Biochemist: The target is a DUF2508 domain-containing protein from Eubacteriaceae.

Target sequence: MKMTEYIQESNGIENRKKQWKEVLKTISKKTAEQLERERIRQEEKDFVQLINQAKEDWKNAQIYFEEVTDPDLIELAIYQMEAAKVFYMYLLKEAKRKGISA

Starting nanobody sequence: QVQLVESGGGSVQPGESLRLSCQASGRISDFLAVAWYRQAPGKQRELVARITSKGRIEYGDSAWGRFTISRDNTRNTVYLQMTSLNVEDTAVYYCNGLLDLDSLDDPAFDYWGRGTQVTVSS

Predicted complex (target, then binder):
């Protein structure tokens, strides 16, 4: 086996390793970008669910107000409805700031 | 947009009666509740009476069985009938409307009228 053939085979292996490393870097970058997009989508879905829960809590606070009969609890029920509305409106404002469609 | 307008205030002598009216520009029955509050000079605003959309009535301590709240959906009006008035009843009386959840087009929780003056003096 001639020395030049041995060196040429060794250089060919080194070039293929280099090309393979660049392919792996590209795949890893695309995977990281896909995972980041999926994380963002999940965070937006979670925020929409929080908005929906806040709306439901507001509906439940109104139901409680409509059913309460104890005069000492009527004012409490009103404060609870107002707090629930304020929180829901805050979340809608945050959704707009974040560019989330809810 | 809903407006509430109070009327029926004025000057009376102790022991006399007044009837206050609160009229809405929209349907009065669309409110979750309609209430009368009052504020005397130097005092905090206090509940006088409330009537809910389901017809439940709450009276504040100041009413003491002398005041009656009622709703007339035909006239689109909530009334406060005040009897046996005394000097301590002198105040500005405000109508308040508590918005229903289904009124989501409006970000307000409630609406207030501009108030009507009631003065009781000898």
């Amino acid at each position: 086996m001639k020395m030049t053939e041995y060196i040429q085979e060794s250089n060919g292996i080194e070039n293929r390793k280099k090309q393979w490393k660049e392919v792996l870097k590209t795949i890893s970058k695309k995977t990281a970008e896909q995972l980041e997009r999926e994380r963002i989508r999940q965070e937006e879905k979670d925020f929409v669910q929080l908005i929906n829960q806040a709306k439901e809590d507001w509906k439940n606070a109104q139901i409680y107000f409509e059913e309460v009969t104890d005069p000492d609890l009527i004012e409490l029920a009103i404060y609870q409805m107002e707090a629930a509305k304020v929180f829901y409106m805050y979340l809608l404002k945050e959704a707009k700031r974040k560019g989330i469609s809810a | 947009q809903v407006q509430l307008v109070e009327s029926g205030g004025g000057s009376v002598q102790p022991g006399e009666s007044l009837r206050l009216s609160c009229q809405a520009s929209g349907r009065i029955s669309d409110f979750l509740a309609v209430a009368w509050y009052r504020q005397a000079p130097g005092k905090q605003r206090e509940l006088v009476a409330r009537i809910t959309s389901k017809g439940r009535i709450e009276y504040g301590d100041s009413a003491w069985g002398r005041f009656t709240i009622s709703r007339d959906n035909t006239r689109n009006t909530v009334y406060l009938q005040m009897t046996s008035l005394n000097v301590e009843d002198t105040a500005v009386y405000y109508c308040n409307g508590l918005l229903d959840l289904d009124s989501l087009d409006d970000p307000a929780f409630d609406y207030w009228g501009r108030g009507t003056q009631v003065t009781v003096s000898s």

Structural biologist: All the structures and binding outcomes here are computed predictions, not assay measurements.

Biochemist: Numbering sequentially along each chain, does Leu101→Asn in the binder's CDR3 weaken the interaction?

Structural biologist: Yes, it is predicted to be weaker than the starting design's. Leu101 rests against target Trp58 and Lys59, and its backbone hydrogen-bonds to Gln62. With asparagine no reliable pose emerges, perhaps because a polar amide covers the tryptophan poorly.

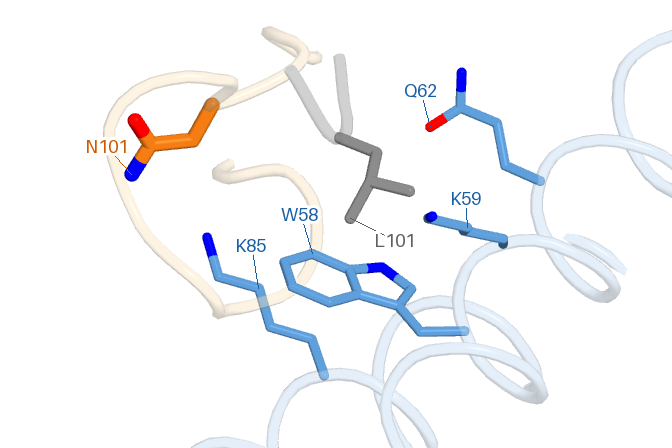
Leu101→Asn overlaid on the earlier pose, with the old side chain gray, the new one orange, and target Trp58, Lys59, Gln62 and Lys85 blue. Only one of the repeated predictions is pictured each time, with dashes for its possible hydrogen bonds; the text goes by what most predictions agree on, which may be fewer bonds.

Biochemist: Does Phe109→Lys, also in CDR3, improve binding, or is it a liability?

Structural biologist: Neither; it's predicted to be neutral, so the starting design stays. The ring lies against target Ile78, Met81 and Glu82, whereas lysine finds no lasting contact and the binder sits differently. The ring seems dispensable.

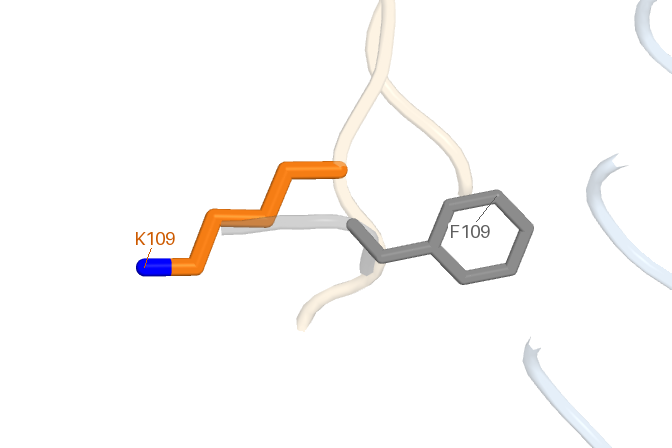
Phe109→Lys, with the old binder overlaid on the new pose and no target residue near enough to draw.

Biochemist: How would you classify Glu58→Asp in CDR2 together with Leu98→Phe and Ala108→Gly in CDR3?

Structural biologist: Neutral in predicted affinity, and not kept. Binder residue 58 still touches target Ile74, residue 98 moves from Phe65 to Ile78, and residue 108 loses its backbone hydrogen bond to Lys85. Binder Arg50 and Arg56 gain contacts with Phe65, while Leu104, Asp106 and Phe109 each lose one. Gains and losses may cancel.

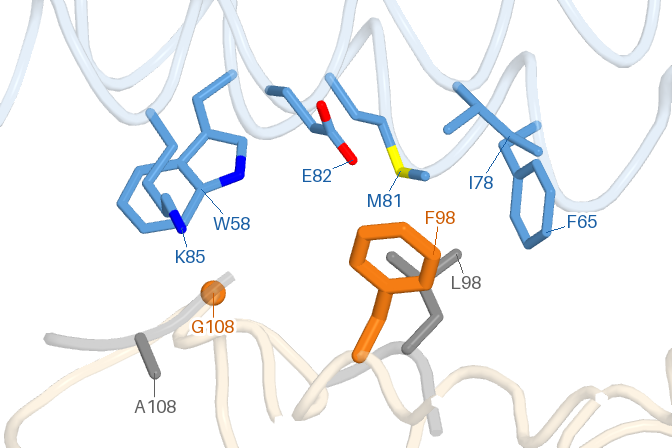
Leu98→Phe and Ala108→Gly near target Phe65, Ile78, Met81 and Lys85.

Biochemist: Does Phe109→Tyr make the binder stickier?

Structural biologist: No, it's modelled as less sticky, with no dependable pose. The added hydroxyl may be awkward to fit where the ring meets target Ile78, Met81 and Glu82. Since lysine is tolerated, polarity alone isn't the explanation.

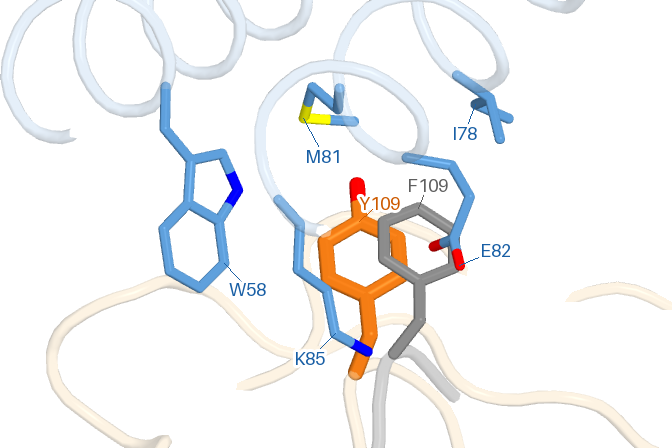
Phe109→Tyr near target Ile78, Met81, Glu82 and Lys85.

Biochemist: Does Arg56→Asn in CDR2 make a better or a worse binder?

Structural biologist: Neither; predicted binding stays comparable, and the mutation isn't kept. Arginine hydrogen-bonds to the backbone of target Glu66, and asparagine to that of Val68 in the adjoining loop. One polar link apparently substitutes for another. Binder Leu101 also trades target Lys59 for Met81.

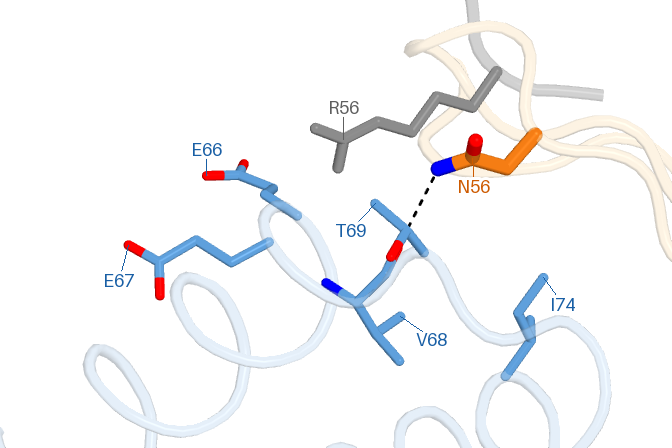
Arg56→Asn near target Glu66, Val68 and Ile74.

Biochemist: Is Leu32→Asn in CDR1 expected to increase affinity?

Structural biologist: No, a decrease is expected. Leu32 nestles among target Gln62, Phe65, Glu66 and Met81, and the variant has no convincing pose. Asparagine probably pays to shed its water there without replacing leucine's hydrophobic contact.

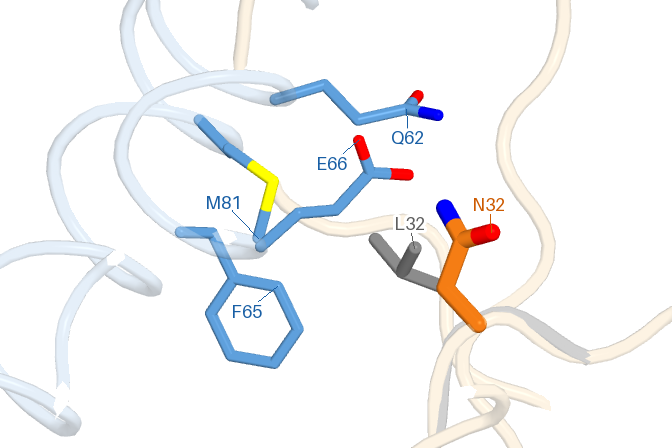
Leu32→Asn overlaid on the earlier pose, near target Gln62, Phe65, Glu66 and Met81.

Biochemist: Do Pro107→Trp, Ala108→Pro and Phe109→Tyr together in CDR3 weaken the interaction?

Structural biologist: Yes, the prediction is weaker, with no settled pose. Pro107 only grazes target Lys85 and Met89, while Ala108's backbone hydrogen-bonds to Lys85. Proline could distort that backbone, but the tyrosine is unfavorable by itself, so the other mutations can't be judged.

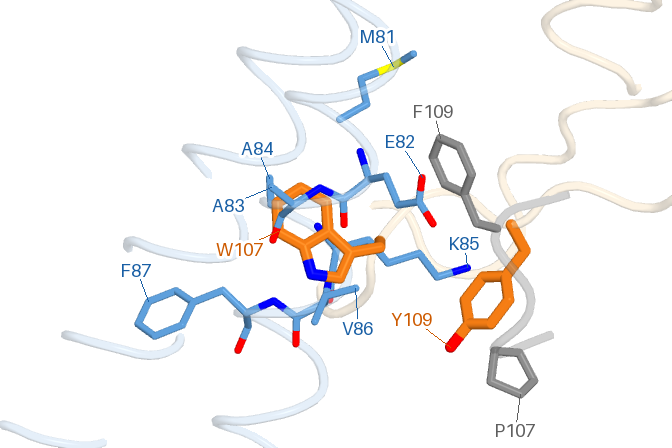
Pro107→Trp and Phe109→Tyr overlaid on the earlier pose, near target Met81, Glu82 and Lys85.

Biochemist: Is Leu32→Phe an improvement or a liability?

Structural biologist: A predicted liability; the binder can't be placed reliably. Phenylalanine is hydrophobic too, so I infer that the space between target Phe65 and Met81 also selects for size and shape.

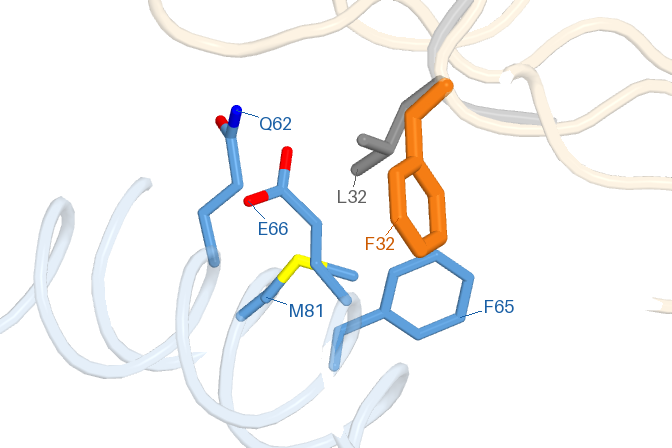
Leu32→Phe overlaid on the earlier pose, near target Gln62, Phe65, Glu66 and Met81.

Biochemist: Is Pro107→Gln affinity-enhancing, affinity-reducing or neutral?

Structural biologist: Neutral, as computed, so the starting design remains the best design so far. Proline brushes target Lys85 and Met89, and glutamine brushes only Lys85. There seems little to lose at this edge.

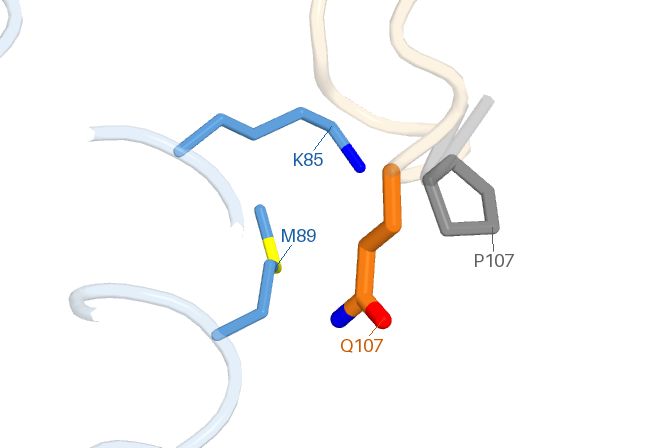
Pro107→Gln near target Lys85 and Met89.

Biochemist: Does Leu101→Ile make the binder stickier?

Structural biologist: Yes, it's predicted to be stickier and becomes the best design so far. Isoleucine keeps the contacts with target Trp58 and Lys59 and the backbone hydrogen bond to Gln62, and now packs against Gln62 too. Binder Lys54 gains a salt bridge to target Glu66, and Leu104 reaches Lys55. Branching nearer the backbone may fit this helix more snugly.

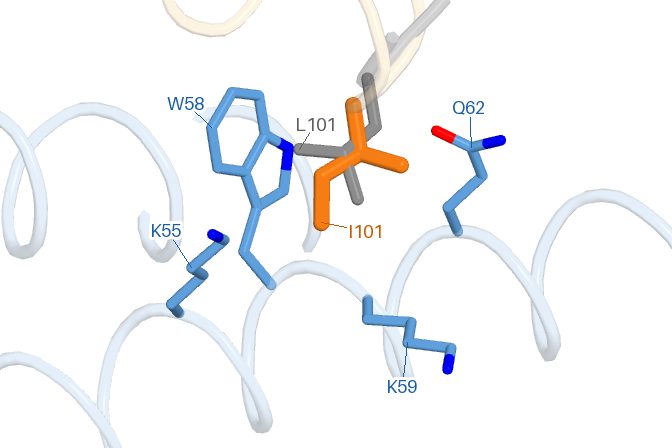
Leu101→Ile near target Lys55, Trp58, Lys59 and Gln62.

Biochemist: Do Glu58→Asp, Ile101→Leu and Leu104→Pro together make that design better or worse?

Structural biologist: Much worse in predicted binding, with no trustworthy pose. The trial undoes the isoleucine gain and removes the CDR3 leucine lying on target Lys55 and Trp58. Proline might also bend the loop, but the mutations' effects can't be separated.

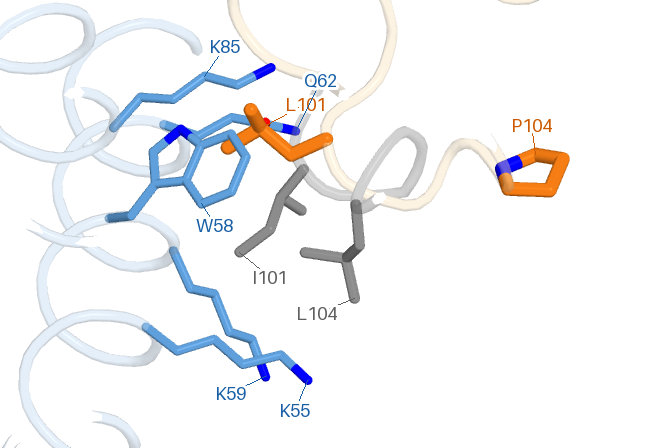
Ile101→Leu and Leu104→Pro overlaid on the earlier pose, near target Lys55, Trp58, Lys59 and Gln62.

Biochemist: Is Leu32→His expected to increase affinity?

Structural biologist: No, a large decrease is expected, and no clear pose forms. Histidine brings both polarity and a rigid ring to leucine's place beside target Phe65 and Met81, consistent with a site that prefers a compact aliphatic group.

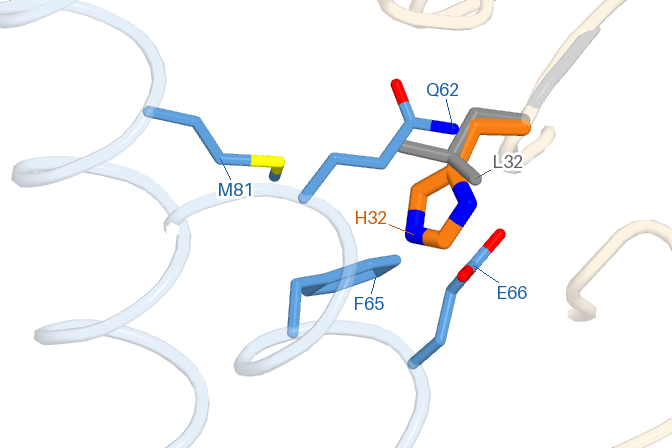
Leu32→His overlaid on the earlier pose, near target Gln62, Phe65, Glu66 and Met81.

Biochemist: Do Leu32→Arg, Ile101→Glu and Leu104→Phe together weaken the interaction?

Structural biologist: Yes, greatly, according to the prediction, which yields no reliable pose. Charges replace the hydrophobic side chains facing target Phe65 and Trp58, and residue 104 grows bulkier beside Lys55. Burying charge is plausibly costly, though no single mutation can be blamed.

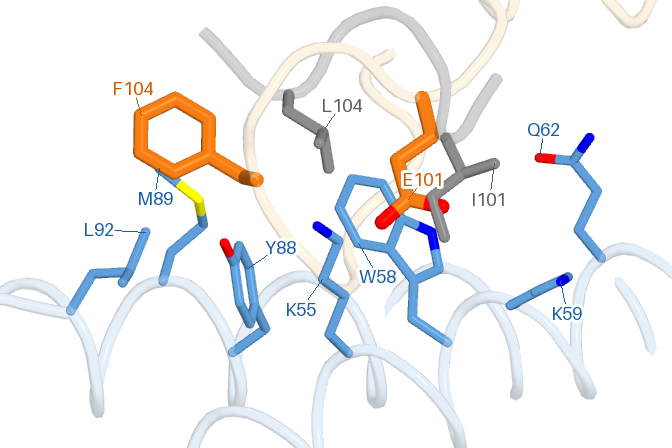
Leu104→Phe and Ile101→Glu overlaid on the earlier pose, near target Lys55, Trp58, Lys59 and Gln62.

Biochemist: Does Ile101→Arg improve binding, or is it a liability?

Structural biologist: It's a large predicted liability, leaving the pose unresolved. A long, positive side chain replaces isoleucine against target Trp58 and near Lys59. Poor packing and charge repulsion could both contribute.

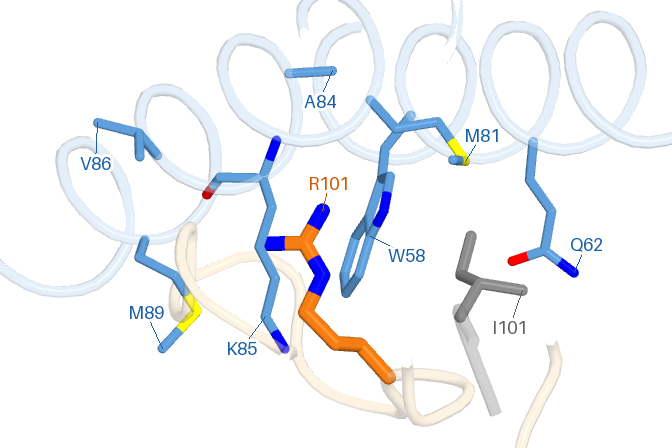
Ile101→Arg overlaid on the earlier pose, near target Trp58, Gln62, Met81 and Lys85.

Biochemist: How would you classify Glu58→Asp alone?

Structural biologist: Affinity-enhancing in the prediction, so it joins Ile101 in the best design so far. The shorter acid still touches target Ile74, and binder Arg56 loses its hydrogen bond to the Glu66 backbone. Those contacts don't explain the gain.

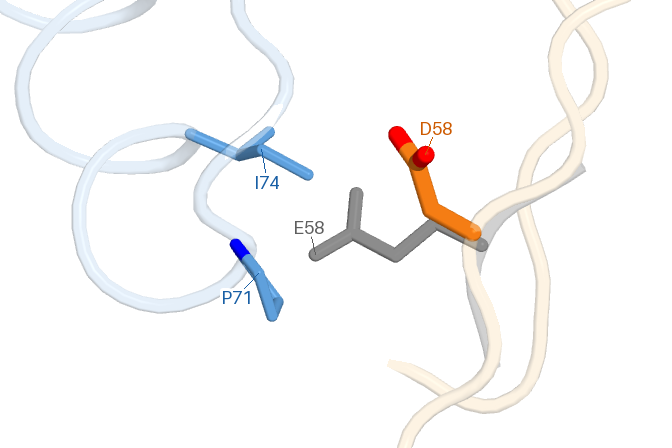
Glu58→Asp near target Pro71 and Ile74.

Biochemist: Does Ile28→Leu in CDR1, with Phe109→Pro and Asp110→Ser in CDR3, make the binder stickier?

Structural biologist: Yes, it's modelled as stickier, and all three carry forward. Residue 28 has no lasting target contact either way. Pro109 gives up the ring's patch, touching target Met89 and hydrogen-bonding to Lys85 through its backbone, while Ser110 newly grazes Lys85. Binder Leu98 picks up target Met81 and Glu82, and Leu99 takes up Trp58 as Leu104 leaves it; Asp106 loses its bond to Lys85. CDR3 seems to repack favorably, but the credit belongs to the set.

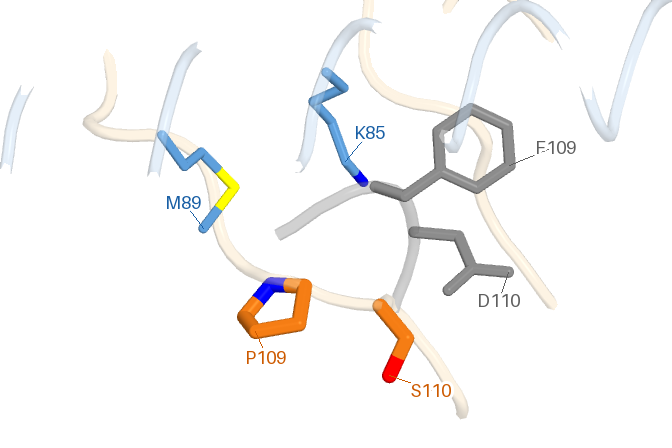
Phe109→Pro and Asp110→Ser near target Lys85 and Met89, with the old binder overlaid on the new pose.

Biochemist: In that setting, does Ile101→Leu make a better or a worse binder?

Structural biologist: A worse one, by prediction, so isoleucine stays. Leucine keeps target Lys55, Trp58, Lys59 and the backbone hydrogen bond, but stops packing against Gln62. Binder Asp102 also loses its salt bridge to Lys59. Branch position again appears to matter.

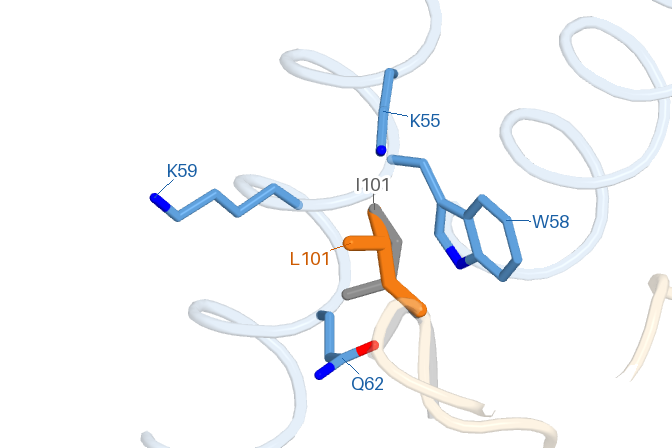
Ile101→Leu near target Lys55, Trp58, Lys59 and Gln62.

Biochemist: Is Arg56→Met expected to increase affinity?

Structural biologist: No, a large decrease is expected. In this design arginine hydrogen-bonds to the backbone of target Phe65, whereas methionine lies against Pro71 and Ile74. Binder Ala33 and Arg50 lose Phe65, Arg50 moving to Ile78, and Lys54 swaps its Glu66 salt bridge for a backbone hydrogen bond. Since asparagine is tolerated in the starting design, hydrogen bonding may matter more here than charge.

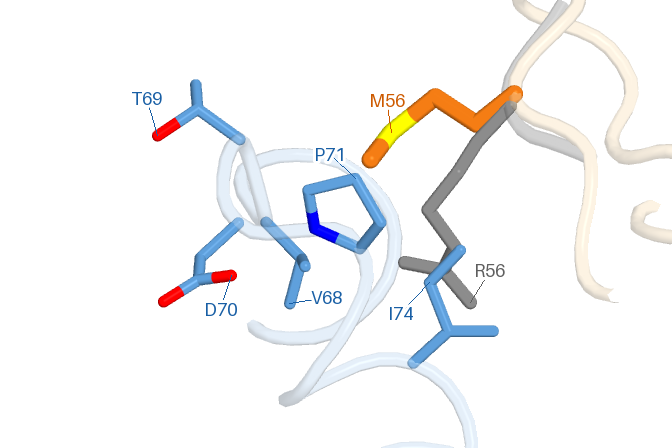
Arg56→Met near target Val68, Pro71 and Ile74, with the old binder overlaid on the new pose.

Biochemist: Do Ser53→Arg and Arg56→Tyr in CDR2, with Leu98→Gly in CDR3, weaken the interaction?

Structural biologist: Yes, it's predicted to be far weaker, with no credible pose. Ser53 has no regular target contact, but Arg56 bonds to the Phe65 backbone, and glycine removes the side chain covering target Phe65, Ile78, Met81 and Glu82. Either loss could matter; this trial can't apportion them.

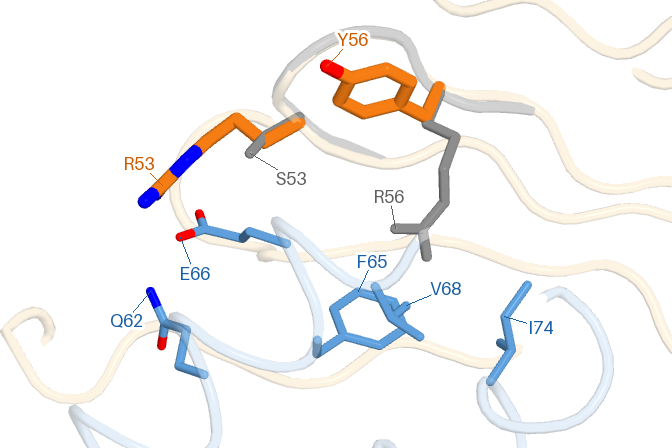
Arg56→Tyr and Ser53→Arg overlaid on the earlier pose, near target Phe65, Glu66, Val68 and Ile74.

Biochemist: Which design is best overall?

Structural biologist: The one carrying Ile28→Leu, Glu58→Asp, Leu101→Ile, Phe109→Pro and Asp110→Ser. It is predicted to bind far better than the starting design, with a confidently modelled interface.

Final sequence: QVQLVESGGGSVQPGESLRLSCQASGRLSDFLAVAWYRQAPGKQRELVARITSKGRIDYGDSAWGRFTISRDNTRNTVYLQMTSLNVEDTAVYYCNGLLDIDSLDDPAPSYWGRGTQVTVSS

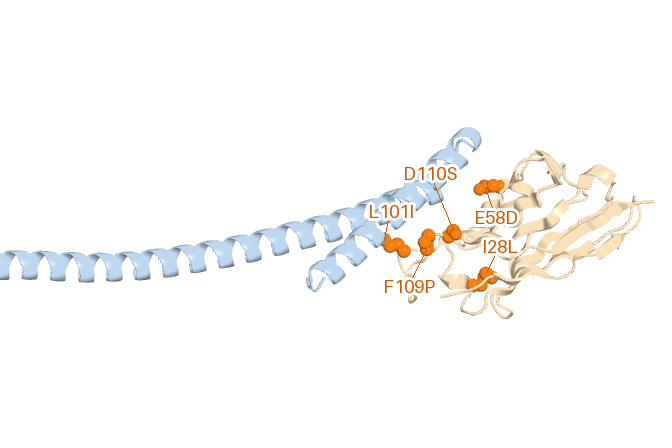
The final complex, with the target pale blue, the binder pale orange and the mutated side chains as orange spheres.

Biochemist: What does this target want from a binder?

Structural biologist: The predictions favor aliphatic side chains on its helical face: binder Leu32 against target Phe65 and Met81, Leu98 across Phe65, Ile78, Met81 and Glu82, and Leu99 and Ile101 on Trp58. At 101, isoleucine is preferred to leucine.

Around that core, they favor a hydrogen-bonding side chain at binder position 56 and aspartate over glutamate at 58. The best design also pairs binder Lys54 with target Glu66, Asp100 with Gln62, Asp102 with Lys59, and the backbone of Ala108 and Pro109 with Lys85, though Pro109's benefit is seen only in combination.

They argue against polar or aromatic replacements at binder position 32, asparagine or arginine at 101, methionine at 56 and tyrosine at 109.